# Minibinder edits against a class I/II-fold aminotransferase

The target was an aminotransferase class I/II-fold pyridoxal phosphate-dependent enzyme from Pseudomonadota.

Target sequence: MGICGSVIDEAIAAQVLEQRDRLLSDTHARIGQRLKTMREWIAGEPLVDWVEPTGGVVCLPHLSGLVGRDMTRFHQRLLADHGTYVGPGHWFDMPAQFVRIGFDWPTAAELQQGLAGISAAMRVELAAS

Starting minibinder sequence: PETLEEVIERLRRNIIHLEPPPDPMTVERDGDTVYVYLGDVVFVIVRDADGNYRITVRPRPRQ

Every structure and binding outcome here was computed, not measured.

## Trial 1: I16->V and V57->I

Together, I16->V and V57->I were predicted to weaken binding greatly, so the starting design remained the running best. Binder I16 had made backbone hydrogen bonds with target G83 and Y85 and rested against target E110 and Q113, while binder V57 had met target Q76 and A80. The variant could not be placed reliably, and neither edit could be blamed alone.

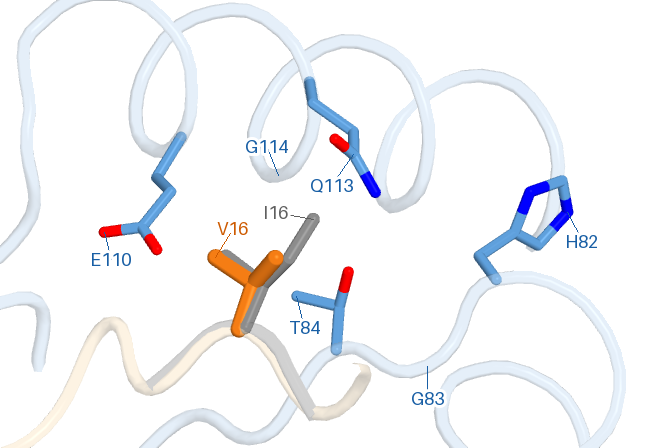
I16->V near target G83, E110 and Q113, with the old side chain gray, the new one orange and target residues blue. Each close-up shows one of several predicted models, with close polar atoms joined by dashes; the text follows the consensus of the predictions, so the two can differ.

## Trial 2: E19->F

E19->F ranked far lower and was dropped. Binder loop residue E19 had lain along target Y85, V86 and G87 and formed a salt bridge with target R100. Phenylalanine cannot pair with that positive charge, which may explain why no dependable binding mode emerged.

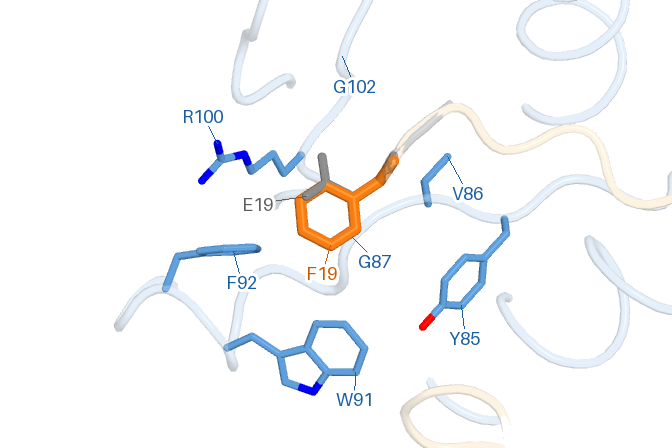
E19->F beside target Y85, V86, G87 and R100.

## Trial 3: L38->I

With L38->I, the modelled interaction got much weaker, and leucine stayed. On the binder's second strand, L38 had leaned against target Y85. Isoleucine branches closer to the backbone and may have fitted poorly, although the new complex was too uncertain to show this.

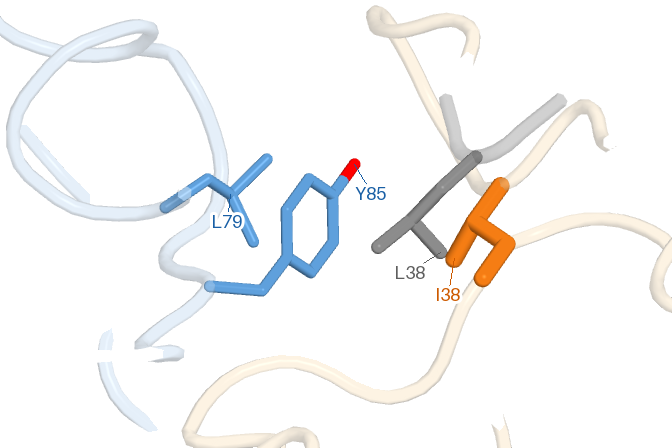
L38->I with target L79 and Y85.

## Trial 4: V36->A

V36->A was predicted to strengthen binding and gave the new running best. Neither residue at this position on the binder's second strand kept in contact with the target, and nearby binder L38 lost its contact with target Y85. The smaller side chain may have let the binder settle differently, but the contacts did not explain the gain.

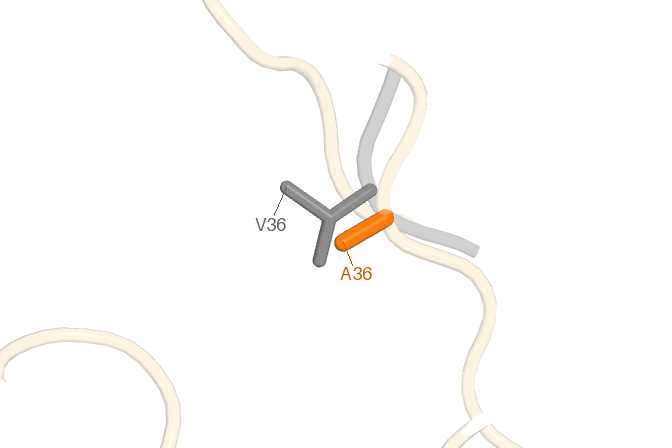
V36->A, with no target residue near enough to draw.

## Trial 5: I15->L

I15->L was expected to give a much weaker binder and was not kept. Binder loop residue I15 had only grazed target L79, G83 and Y85, yet its isomer left the complex unresolved. Such light contacts did not account for so large a loss.

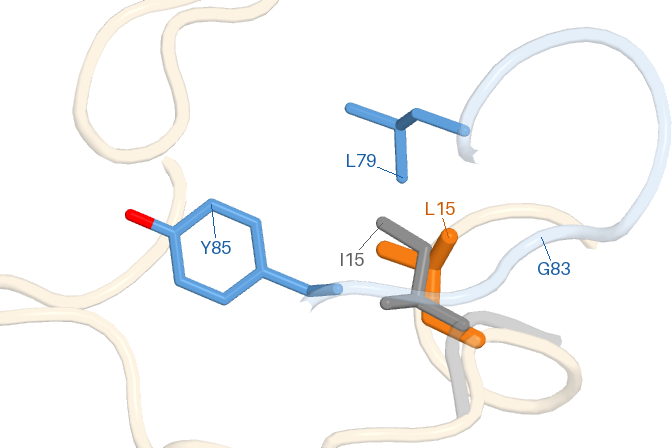
I15->L near target L79, G83 and Y85.

## Trial 6: E19->F and V57->I

Combining E19->F with V57->I ranked far below the running best, and both were discarded. The binder lost the charge that paired with target R100, gained bulk beside target Q76 and A80, and had no trustworthy placement. E19->F had already been damaging alone, so this said little about V57->I.

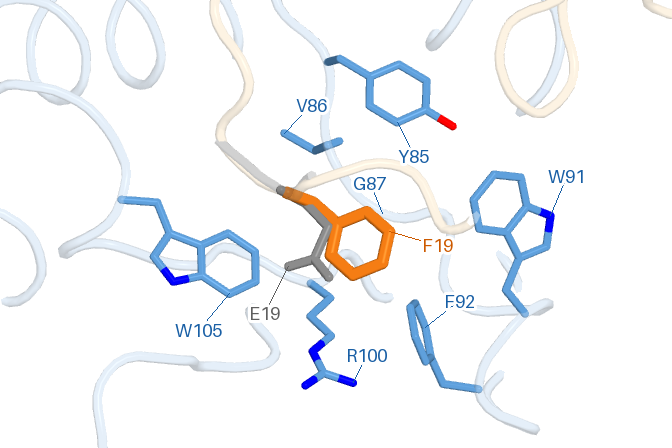
E19->F among target Y85, W91, R100 and W105.

## Trial 7: I16->T and F43->M

I16->T with F43->M made the modelled interaction much weaker, and neither was retained. Threonine shortened the binder's hydrophobic side chain beside target E110 and Q113 and added a hydroxyl. Methionine removed the third-strand ring that had touched target L79. The resulting arrangement was uncertain, and the two effects could not be separated.

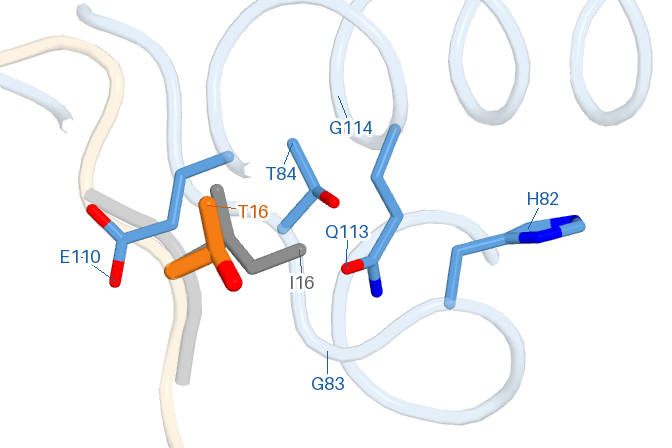
I16->T beside target G83, T84, E110 and Q113.

## Trial 8: L18->F and R58->E

The pair L18->F and R58->E ranked lower and was set aside. Binder L18 had occupied a pocket lined by target T84, V86, I101, P106, L111 and G114. Phenylalanine kept those contacts and the backbone hydrogen bonds to target Y85 and G102, and also reached target L115 and I118.

Binder position 58 skimmed target Q76 before and after, while binder D40 lost its hydrogen bond to target H90. Filling the pocket further thus did not guarantee a gain, though either edit could have caused the decline.

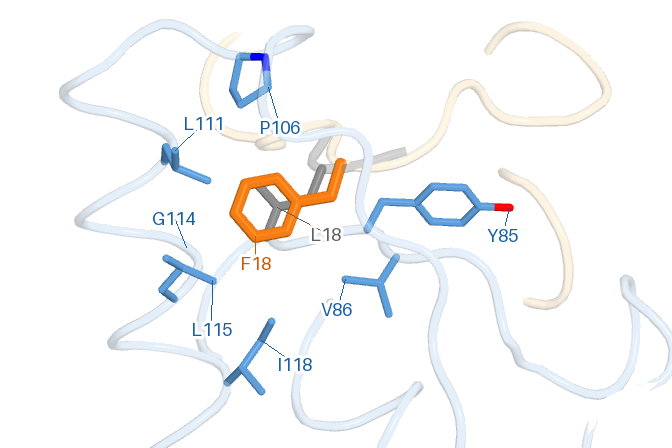
L18->F among target V86, P106, L111, L115 and I118.

## Trial 9: I15->H

I15->H was predicted to weaken binding sharply, leaving the running best unchanged. A polar ring replaced the binder's aliphatic side chain at the edge of target L79, G83 and Y85, and no credible complex resulted. Alongside the leucine result, this suggested that isoleucine's particular shape mattered.

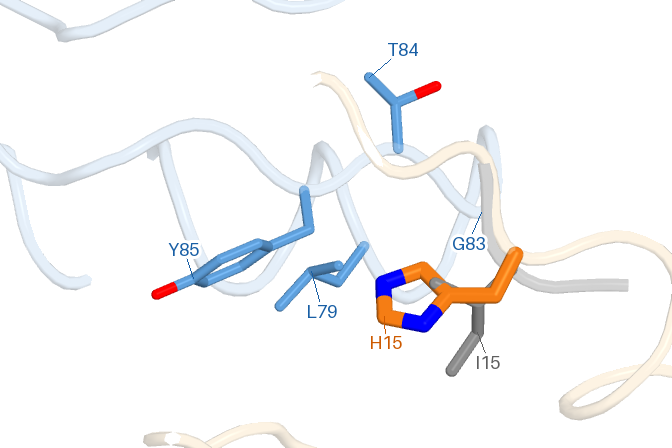
I15->H near target L79, G83, T84 and Y85.

## Trial 10: I16->L

I16->L ranked far lower and was rejected. The binder's backbone pairing with target G83 and Y85 and its contacts with target E110 and Q113 gave way to an uncertain placement. Leucine preserves size and hydrophobicity, so this isolated edit pointed to a need for isoleucine's geometry, consistent with the paired valine and threonine trials.

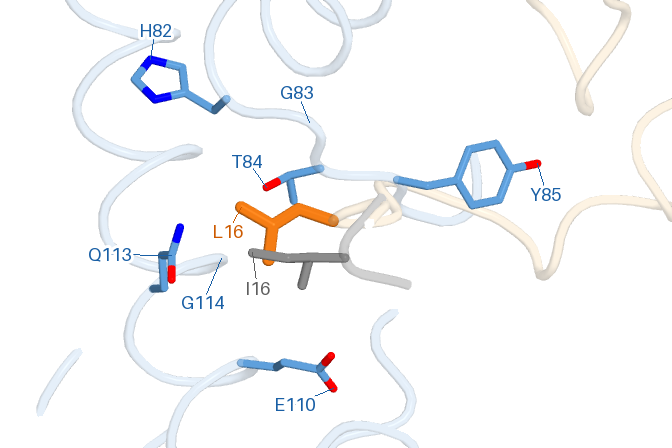
I16->L, with the variant laid onto the earlier design's pose, near target G83, Y85, E110 and Q113.

## Trial 11: R58->Y

After R58->Y, the design was expected to be a far weaker binder, so arginine remained. On the binder's fourth strand, R58 had only brushed target Q76. That marginal contact did not explain why the tyrosine variant lacked a convincing bound position.

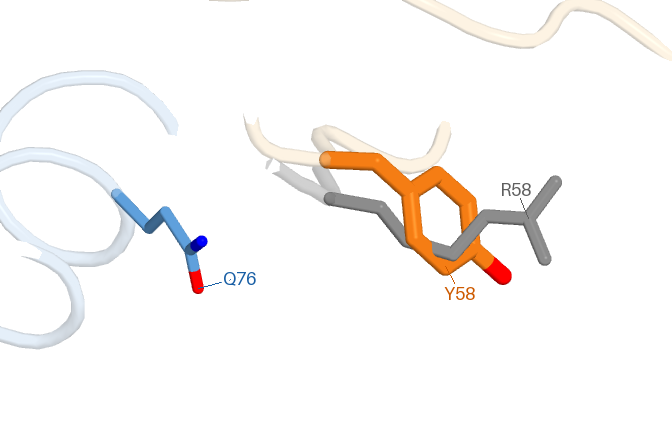
R58->Y next to target Q76.

## Trial 12: H17->G

The modelled interaction got much weaker with H17->G, which was not carried forward. Binder H17 had made only glancing contact with target Y85, W105 and P106, but the variant had no well-defined binding mode. Glycine may have loosened the loop between binder I16 and L18, both hydrogen-bonded to the target's backbone.

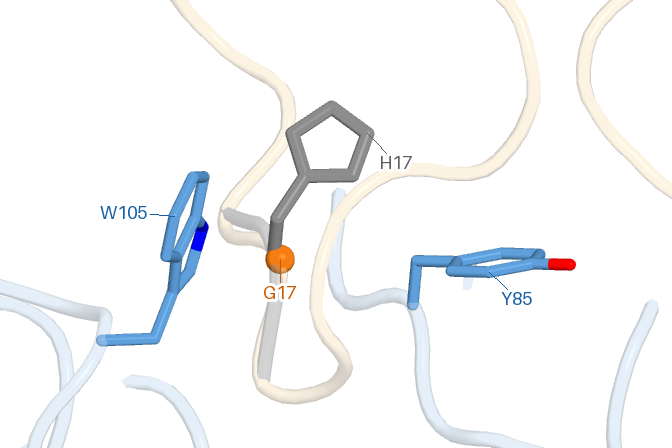
H17->G beside target Y85 and W105.

## Trial 13: L18->I

L18->I was predicted to weaken binding severely, and leucine was retained. Binder L18 had sat in the pocket around target V86, I101 and L111, whereas the variant's position was unclear. Branching nearer the main chain may have hindered entry or strained the backbone hydrogen bonds to target Y85 and G102.

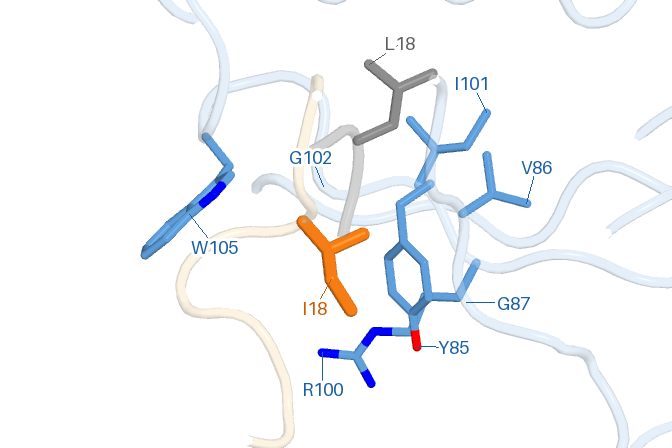
L18->I, with the variant laid onto the earlier design's pose, near target Y85, V86, I101 and G102.

## Trial 14: N14->S and H17->Y

N14->S with H17->Y ranked higher, and both joined V36->A in the running best. Position 14, on the binder's first helix, stayed in faint contact with target G83. Binder Y17 settled against target Y85, which histidine had only grazed.

Elsewhere, binder L38 regained target Y85, binder V41 reached target Q76, and the backbone of binder V57 hydrogen-bonded to that glutamine. The larger aromatic ring plausibly helped seat the binder, but neither edit was tested alone.

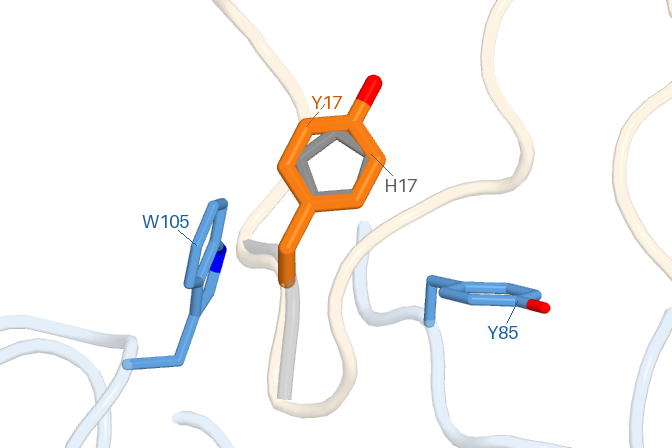
H17->Y beside target Y85 and W105.

## Trial 15: E19->R

E19->R made the modelled interaction far weaker and was dropped. Binder E19's salt bridge to target R100 and its contacts along target Y85, V86 and G87 were replaced by slight contact with target V58 and R100. Binder L18 also lost target I101, although binder P22 gained target W105. As with phenylalanine, losing the negative charge was the likely cause, here perhaps compounded by repulsion.

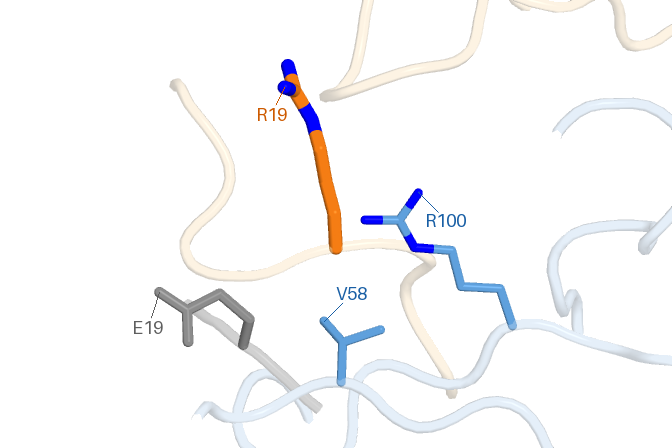
E19->R, with the old binder laid onto the new pose, near target V58 and R100.

## Trial 16: I15->N

I15->N ranked far lower, so isoleucine stayed. In the running best, binder I15 lay against target L79, whereas asparagine met target G83 instead. Losing a hydrophobic contact may have contributed, although the earlier leucine result suggested that hydrophobicity alone was insufficient.

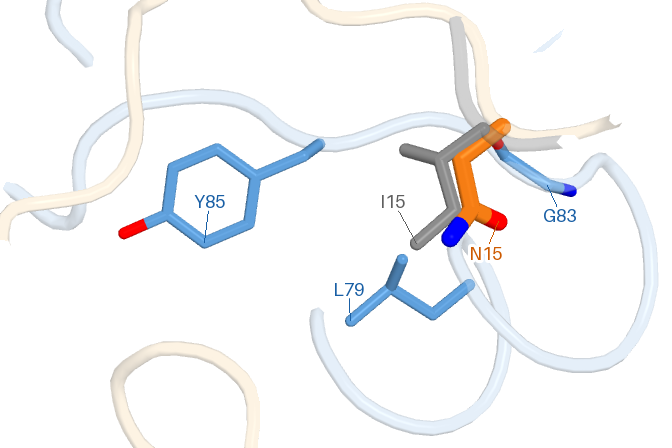
I15->N near target L79, G83 and Y85.

## Trial 17: L38->F

L38->F was expected to yield a weaker binder and was not adopted. Both side chains touched target L79 and Y85, but with phenylalanine, binder F43 lost target L79 and binder D40 lost its hydrogen bond to target H90. The bulkier ring may have displaced its neighbours.

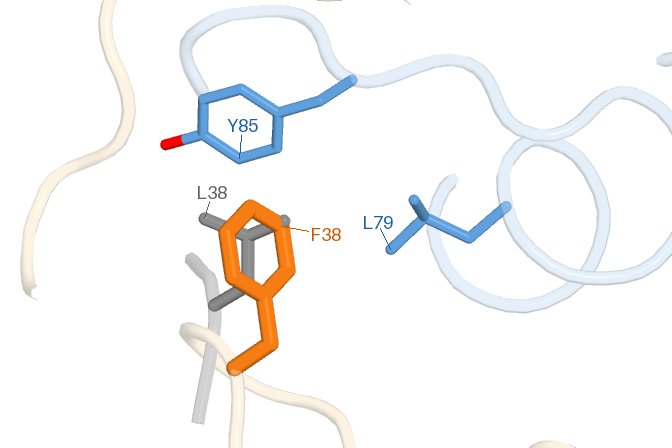
L38->F with target L79 and Y85.

## Trial 18: Y17->L and L38->P

Y17->L and L38->P together were predicted to weaken binding greatly, and the running best stood. Both original binder residues had contacted target Y85, with binder L38 also meeting target L79. The variant found no reliable fit. Leucine removed an aromatic face and proline tends to disrupt strands, so either could have been responsible.

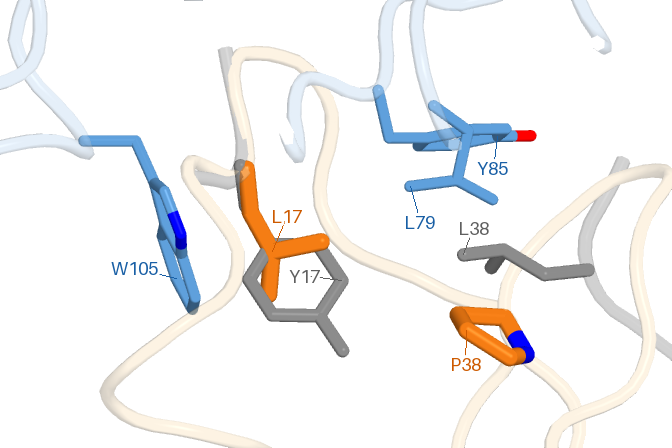
Y17->L and L38->P near target L79, Y85 and W105.

## Trial 19: P59->S

With P59->S, the modelled interaction got stronger, and the edit entered the running best. On the binder's fourth strand, proline had rested against target T72 and Q76. Serine instead hydrogen-bonded to the backbone of target T72. That bond may have outweighed the lost packing, including that of binder V57 against target Q76.

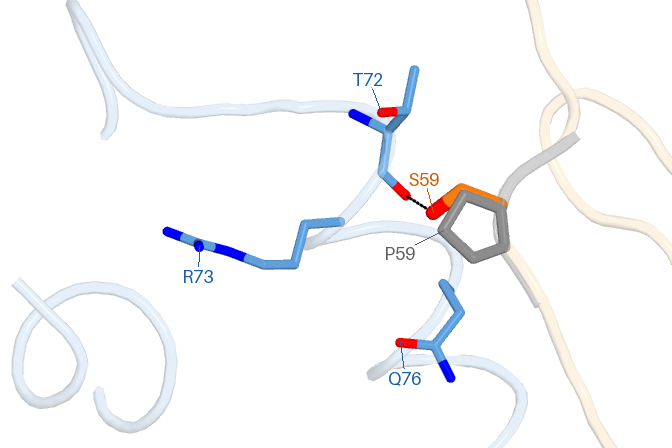
P59->S beside target T72, R73 and Q76.

## The design with N14->S, H17->Y, V36->A and P59->S

The best design overall carried these four edits. It ranked far higher than the start, and its interface was predicted with confidence.

Final sequence: PETLEEVIERLRRSIIYLEPPPDPMTVERDGDTVYAYLGDVVFVIVRDADGNYRITVRSRPRQ

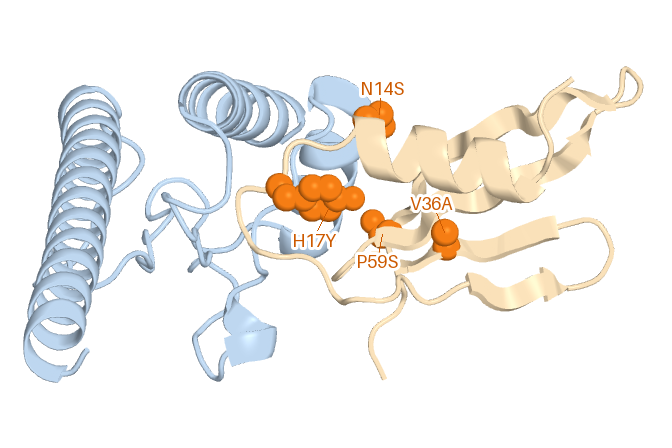
The whole final complex, with the target pale blue, the binder pale orange and side chains that differ from the start as orange spheres.

## What this target wants from a binder

The predictions favored a binder loop at positions 15 to 19 whose backbone paired with target G83, Y85 and G102. They preferred isoleucine at 15 against target L79, isoleucine at 16 against target E110 and Q113, leucine at 18 in the largely hydrophobic pocket, and glutamate at 19 opposite target R100. Tyrosine at binder position 17, against target Y85, was favored together with serine at 14.

Beyond that loop, the preferred model covered target L79 with hydrophobic binder residues L38, V41 and F43, and laid binder P20 and P21 against target W105. Binder D40 hydrogen-bonded to target H90 and W91, and the small, polar binder S59 to the backbone of target T72. Alanine was favored at binder position 36, away from the interface.

The predictions argued against removing or reversing the charge at binder position 19, and against glycine at 17, phenylalanine at 38 or tyrosine at 58. Even exchanging leucine and isoleucine at 15, 16, 18 or 38 was predicted to weaken binding greatly, suggesting that these positions needed a specific shape as well as a hydrophobic side chain.